Client: I want to learn what makes a nanobody better against this target, the ribosome-associated translation inhibitor RaiA from Candidate Phyla bacteria. Which surface does the binder cover? I number both chains sequentially along the sequences here.
Target sequence: MTIDIQGLPTRSALRTRVAKQLTEALRPLGAKPVTAKATFFAERGPGIGVRCALTVRLPYRPSVRVEHVSDTPRSAFDGSFATLERQLAKYRERLSERRRRPKKYYVAKRLLTAGLAPGEER
Starting nanobody: QVQLQESGGGLVQAGGSLRLSCAASGRDVDELAMGWYRQAPGKERELVATIVLETNTDYADSVRGRFTIARDNAKNTVYLQMNSLNPEDTAVYYCNARLSDYYLGKTYDYWGQGTQVTVSS

Predicted starting complex, target first:
């Protein structure tokens, strides 16, 4: 697992928070190579603004890309991270469904016992 | 909670320079949006300069090119270098720290007590 953080000082409390929260959010996704990038940008416009963009590259899936704009770096990250967690929960749910319902195994066993070939459903 | 303490104000002649300092405690300045405001007698408080992230700075048009905002993360301090001062820069200067709480949807502004800058002609 690789985490790349751009747009923050090398030694900062916010950099530490970003690394910790991304690590914890990504750890349950398993042993496959997962990479995350966090980038902080200045936003122009009325008042001062910060955009935090988060990108997570998943094995054999499209990347998850989210962003949030706020007037502070902490809130920009927290908003982007909240969206990221919601999207990662959807991915984790799909992994859990595959574990809970090994349809091929049970269907094949039942069909062979009943004299039906695997994969022939009504 | 963020506490802010300004220093460096005083009396200076036109064309002179001052450097204001704002020492922050309670939070690291790299989590915050930091800024300097000023209020002249009989006027509303106005934004002078802001800094967020490492080098994202902005300035009021009246001070652009003369004032420079900077921060020192190791000292948790923000500076305002004021050059080419004129009498219209006379004001109380306030340090501001903004903290936004994404989960509560609230923005908190913390202010120092201010430091007087007086520019004589």
């Amino acid at each position: 697992m690789t985490i790349d953080i751009q747009g923050l000082p090398t030694r900062s409390a916010l950099r530490t928070r970003v690394a910790k929260q991304l690590t914890e959010a990504l750890r349950p996704l398993g042993a496959k190579p997962v990479t995350a990038k966090a980038t902080f940008f200045a936003e122009r416009g009325p008042g001062i603004g910060v955009r935090c963009a988060l990108t997570v590259r998943l094995p054999y899936r499209p990347s998850v890309r989210v962003e949030h704009v706020s007037d502070t770096p902490r809130s920009a990250f927290d908003g982007s991270f909240a969206t990221l967690e919601r999207q990662l929960a959807k991915y984790r749910e799909r992994l859990s469904e595959r574990r809970r319902r090994p349809k091929k195994y049970y269907v094949a066993k039942r069909l062979l016992t009943a004299g039906l070939a695997p994969g022939e459903e009504r | 909670q963020v506490q802010l303490q300004e220093s460096g104000g005083g009396l200076v002649q036109a064309g002179g320079s001052l450097r204001l300092s704002c020492a922050a405690s309670g939070r690291d300045v790299d989590e915050l949006a930091m800024g300097w405001y000023r209020q002249a007698p009989g006027k509303e408080r106005e934004l002078v300069a802001t800094i967020v992230l490492e080098t994202n700075t902005d300035y009021a048009d009246s001070v652009r090119g003369r004032f420079t905002i900077a921060r020192d993360n190791a000292k948790n301090t923000v500076y305002l270098q004021m050059n080419s001062l004129n009498p219209e820069d006379t004001a109380v200067y306030y340090c501001n720290a903004r903290l936004s709480d994404y989960y509560l949807g609230k923005t908190y502004d913390y202010w120092g007590q201010g430091t007087q800058v007086t520019v004589s002609s």

Consultant: It covers a surface with three characters. One is greasy: F40, F41, A42 and V50 on strands, with I48 and P73 close by. The second is charged, with R17 and R74 on helices and D71 in a loop. The third is a helical stretch, S75, D78, G79 and A82, with H68 nearby. The binder's CDR1 loop lies near A13 and R74, CDR2 sits on the greasy patch, and CDR3 reaches D71 and the helix. Structures and binding effects alike are computed with a model, not measured, so whether any design really binds is unknown.

Client: The first candidate combines N56I in CDR2 with L99D in CDR3. What happens?

Consultant: It is predicted to bind more tightly and becomes the best design so far. N56 packs against the target's A42; I56 instead makes a hydrogen bond from its backbone to R44, while neighbouring T55 takes up the contact with A42. Position 99 only grazes T72, before and after. A greasy side chain plausibly suits this apolar edge better than a polar one, but the two edits are not separated.

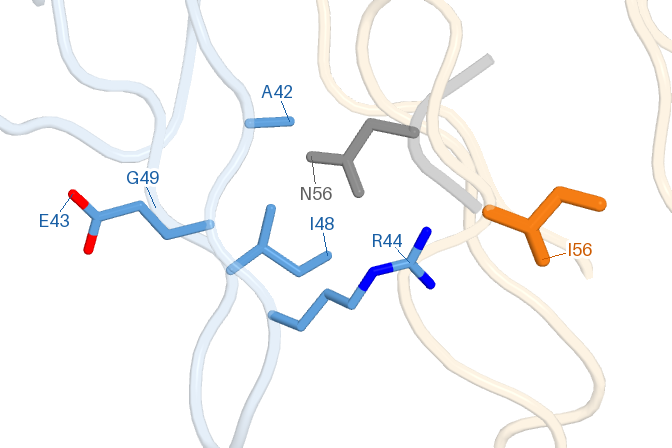
N56I beside target residues A42, R44 and I48, with the old side chain in gray, the new one in orange and the target in blue. Dashes in these pictures mark polar contacts in a single prediction; the description keeps to bonds found in a majority of the models.

Client: Next come A33K in CDR1, L53W in CDR2 and Y102V in CDR3, all together.

Consultant: Predicted affinity falls sharply, so none is kept. On paper there are gains: K33 forms a salt bridge with D71, and W53 spreads from P73 onto G7, F40, F41 and V50. But V52 loses V50 and P73, and V102 no longer reaches H68 or A82, which Y102 covers. Valine is much smaller than tyrosine, a possible reason for the loss, though this candidate cannot say which edit does the harm.

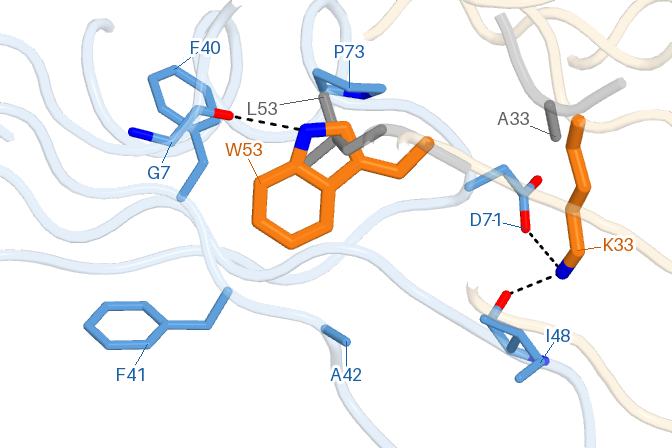
L53W and A33K, shown with target residues F40, F41, D71 and P73.

Client: What about R27K in CDR1, L53I in CDR2 and S100T in CDR3?

Consultant: This trio is predicted to be advantageous, and it becomes the best design so far. R27 sits close to the target's R74, like charge facing like charge; K27 has no steady contact there. I53 stays on P73, as L53 does. T100 keeps the hydrogen bond to D71 and adds packing on S75, and D30 gains contacts with A13. Less repulsion and an extra methyl group at position 100 may both help, but credit belongs to the set.

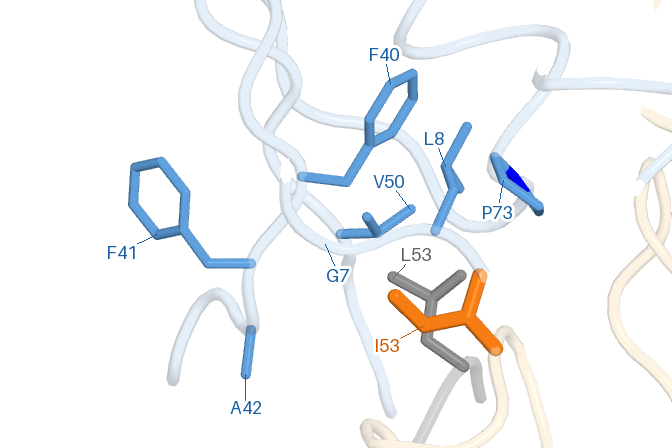
L53I, shown with target residues F40, V50 and P73.

Client: Now E31V in CDR1 with Y102P in CDR3.

Consultant: The pair is predicted to be severely damaging, and the best design so far stands. E31 forms salt bridges with R17 and R74; V31 still packs on L14 and R74 but carries no charge to pair with them. P102 keeps S75 and D78 but loses H68, G79 and A82. Lost charge pairing and lost aromatic surface are both plausible causes, and the two cannot be told apart here.

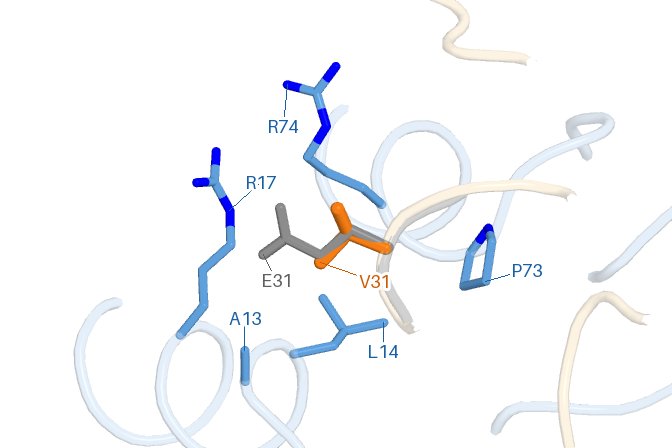
E31V, shown with target residues L14, R17 and R74.

Client: Then take position 102 alone: Y102L.

Consultant: This single edit is predicted to bind far more weakly, so Y102 stays. L102 still packs on S75 and D78, but contacts with H68, G79 and A82 disappear, and neighbouring Y103 lets go of D78. Leucine is greasy but smaller and not aromatic, so it probably cannot cover the same stretch of helix. With nothing else changed, the loss belongs to this position.

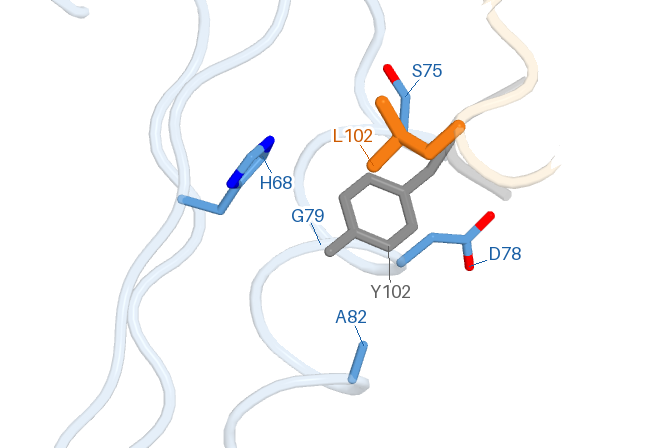
Y102L, shown with target residues H68, D78, G79 and A82.

Client: And D30W in CDR1 with T100G and Y103Q in CDR3?

Consultant: Predicted affinity drops steeply, and the edits are dropped. In the best design so far, D30 bonds to S12 and to the backbone of A13 and L14, T100 bonds to D71, and Y103 packs on D78. The model gives no reliable placement for the replacements, so their contacts cannot be read. Tryptophan is bulky and lacks aspartate's charge, and glycine has no side chain to bond with D71; either could contribute.

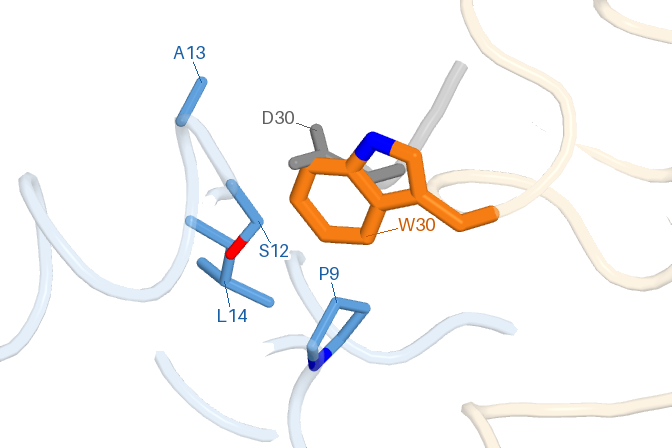
D30W, shown with target residues S12, A13 and L14.

Client: The next candidate has L32F in CDR1, plus I53V and E54K in CDR2.

Consultant: It is predicted to bind much more weakly, and the best design so far is unchanged. V53 keeps P73 and even adds L8, while F32, like L32, only grazes the target. E54 packs on P9, but K54 finds no steady partner. Elsewhere, E31 loses its salt bridge with R17, and K27 drifts close to R74. A new positive charge near a surface containing several arginines is a plausible problem, though the edits are not isolated.

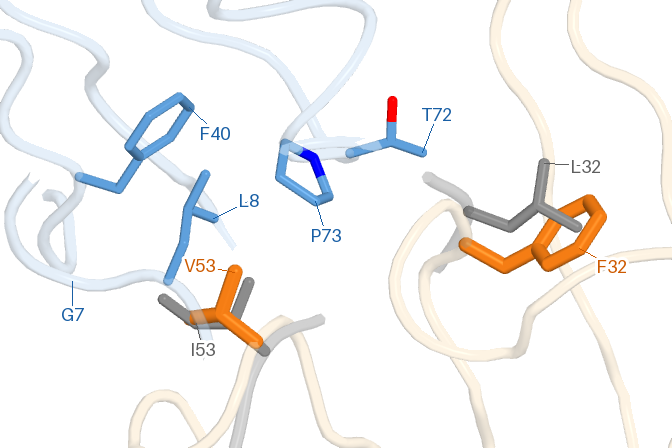
I53V and L32F, shown with target residues L8, T72 and P73.

Client: What do D30E in CDR1 and T100S in CDR3 do, both being close relatives of what they replace?

Consultant: Even so, the pair is predicted to be damaging, though less drastically, and it is not adopted. E30 merely grazes A13, losing the hydrogen bonds that D30 makes to S12 and to the backbone of A13 and L14. S100 keeps its bond to D71 but loses the packing on S75. The longer glutamate may fit this tight spot poorly, and serine lacks threonine's methyl group; the shares are unknown.

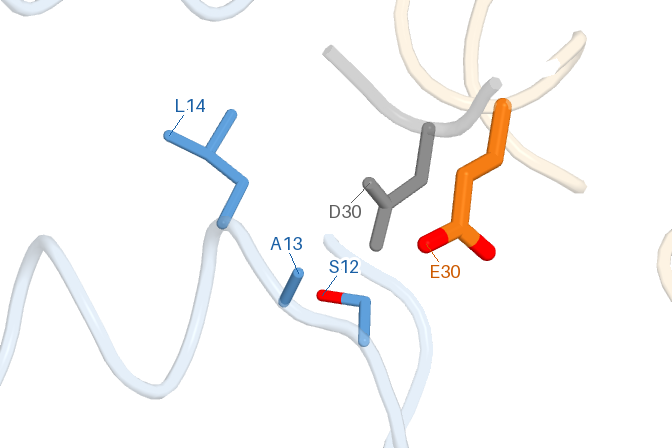
D30E, shown with target residues S12, A13 and L14.

Client: Here is I53Y by itself, in CDR2.

Consultant: Predicted affinity falls a long way, so I53 remains. The contacts alone would suggest otherwise: Y53 bonds to the backbone of G7 and F40 and packs on F40, F41, V50 and P73, where I53 touches only P73. Yet D28 loses A13, D30 loses S12, and K27 ends up near R74. The larger ring may gain its contacts at CDR1's expense.

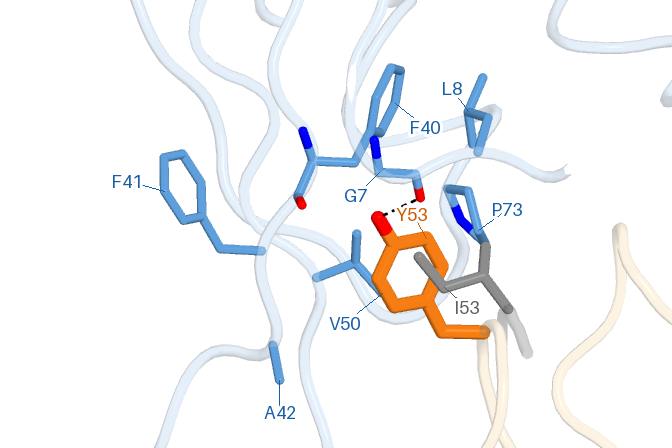
I53Y, shown with target residues G7, F40, F41, V50 and P73.

Client: How about E54Y in CDR2 and R98H in CDR3?

Consultant: The candidate is predicted to bind more weakly and is set aside. Y54 packs on P9, just as E54 does. H98 still packs on D71 and bonds to it, but the salt bridge made by R98 is gone. Histidine usually carries less positive charge than arginine, which would weaken its pull on an acidic partner. I56 also loses F41 and V50, so R98H may not be the whole story.

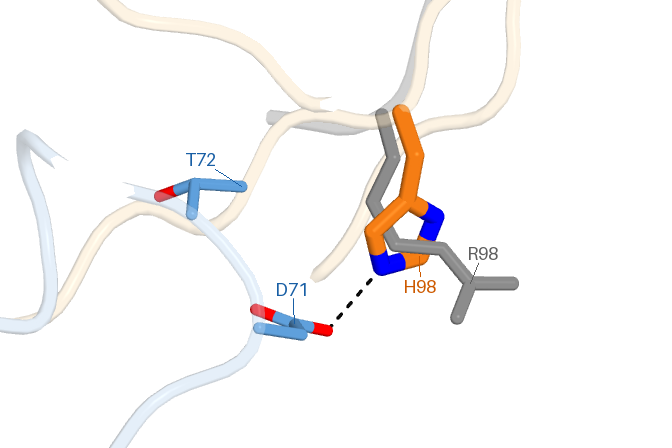
R98H, shown with target residues D71 and T72.

Client: T57I, alone in CDR2?

Consultant: This edit is predicted to be advantageous and gives a new best design so far. The contacts don't explain it. T57 barely meets I48, and I57 has no steady contact at all. I53 gains F40, but V52 loses I48, and I56 loses both F41 and I48. The gain belongs to T57I, but its cause stays open.

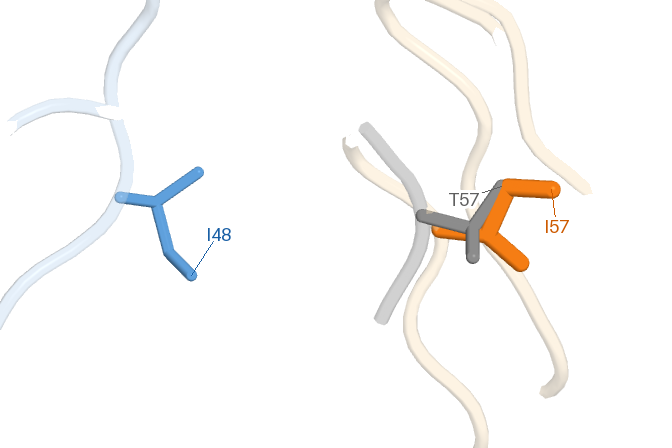
T57I, shown with target residue I48.

Client: Next, D28E and A33S in CDR1 with Y103H in CDR3.

Consultant: The trio is predicted to be tolerated, with affinity about unchanged, so the best design so far stays as it is. E28 packs on A13 just as D28 does. S33 gains a hydrogen bond to the backbone of D71, while H103 only brushes D78, where Y103 packs. A small polar gain may offset a small aromatic loss.

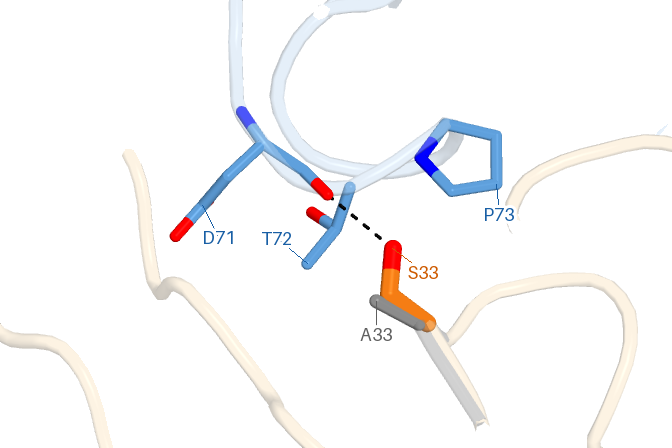
A33S, shown with target residues D71, T72 and P73.

Client: V52G, a single edit in CDR2?

Consultant: It is predicted to be severely damaging, and V52 is retained. V52 packs on V50 and P73, in the greasy patch. Glycine has no side chain to fill that place, which probably explains the loss, although the model offers no trustworthy pose for the variant.

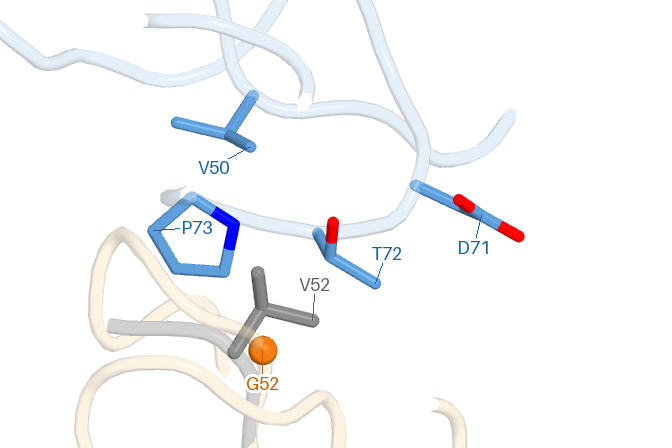
V52G laid onto the earlier design's pose, with target residues V50, T72 and P73.

Client: Now D28N and L32P in CDR1 with R98Y in CDR3.

Consultant: Predicted affinity falls heavily, and nothing is carried forward. Y98 packs on D71 and T72 but cannot form the salt bridge that R98 makes with D71. N28 leaves A13, and P32 loses even L32's light touch. D30 swaps its S12 and A13 bonds for a salt bridge with R17. Losing the positive charge opposite D71 is a plausible factor, but three edits are mixed.

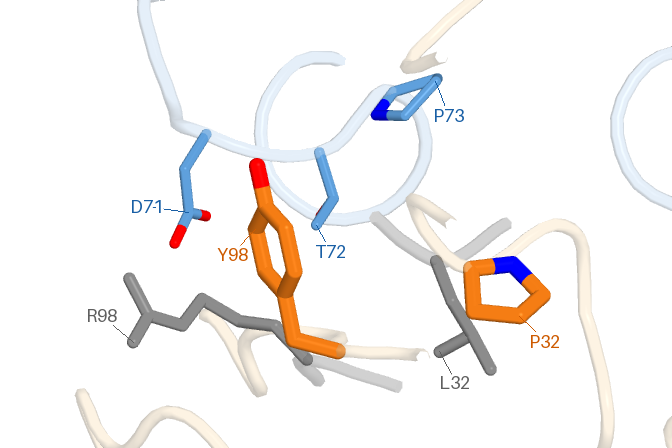
R98Y and L32P, shown with target residues D71, T72 and P73.

Client: And V52S in CDR2 with R98Y and D99Y in CDR3?

Consultant: This candidate, too, is predicted to bind far more weakly, leaving the best design so far in place. V52 packs on V50 and P73, R98 pairs with D71, and D99 hardly meets T72; none of the replacements is placed reliably. Serine is smaller and more polar than valine, and tyrosine lacks arginine's charge, so either might hurt.

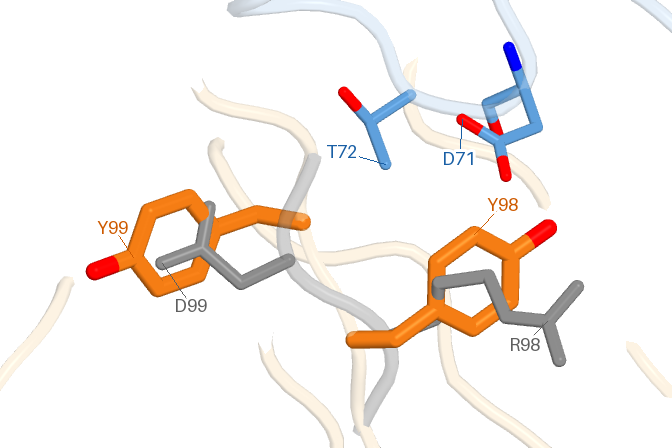
R98Y and D99Y laid onto the earlier design's pose, with target residues D71 and T72.

Client: Finally for CDR1, D30E with E31D, which keeps both negative charges.

Consultant: The pair is predicted to be damaging, though not drastically, and is not kept. E30 holds on to A13 and L14 but loses the hydrogen bond to S12. D31 keeps its salt bridge with R74 but loses R17 and L14. Aspartate is shorter than glutamate, so it may not reach as far; which edit costs more is unclear.

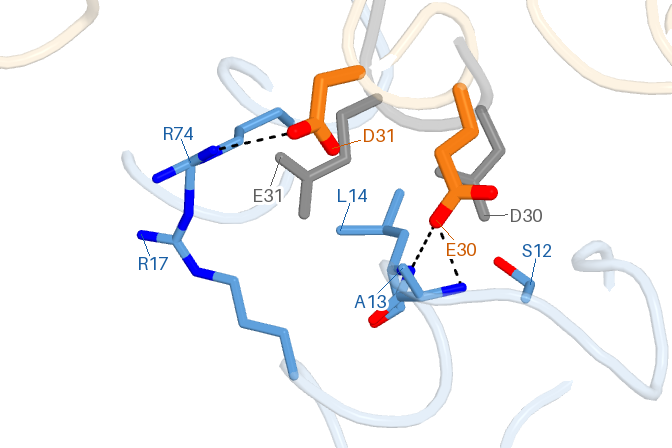
E31D and D30E, shown with target residues S12, L14, R17 and R74.

Client: So which design comes out on top?

Consultant: The one that gained T57I. It differs from the starting nanobody by R27K, L53I, N56I, T57I, L99D and S100T, and is predicted to bind far more tightly.
Best design: QVQLQESGGGLVQAGGSLRLSCAASGKDVDELAMGWYRQAPGKERELVATIVIETIIDYADSVRGRFTIARDNAKNTVYLQMNSLNPEDTAVYYCNARDTDYYLGKTYDYWGQGTQVTVSS

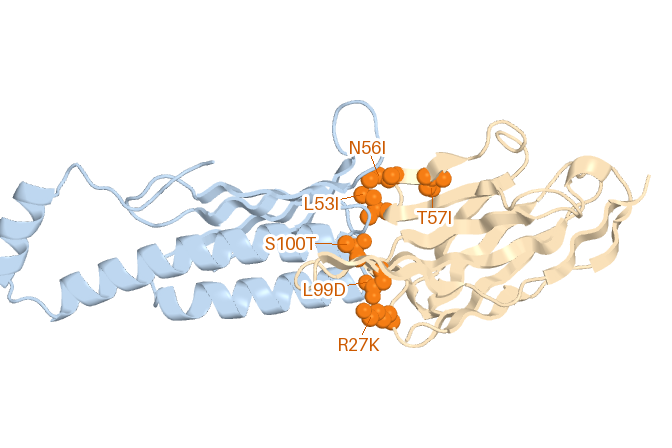
The whole complex, with the target in pale blue, the binder in pale orange and the side chains that differ from the start as orange spheres.

Client: What does this target want from a binder?

Consultant: The predictions favor a large aromatic at 102, over H68 and the helix from S75 to A82. Y102L fails alone, and valine and proline fail in company. At 52 they favor a greasy side chain against V50 and P73: glycine fails alone, serine in a mixed candidate. Position 53 suits isoleucine on P73 and F40; tyrosine fails alone and tryptophan in company, so extra contacts are no guarantee. Isoleucine is also favored at 57, and at 56 with less certainty, since N56I came with L99D.

The charged positions rest on combined edits, so hold them more loosely. Predictions favor aspartate at 30 near S12 and A13, glutamate at 31 for R17 and R74, arginine at 98 for D71, and threonine at 100 for D71 and S75. Things to avoid are shrinking 52 or 102, putting a big ring at 53, removing the charge at 31 or 98, and, more tentatively, placing positive charge near R74.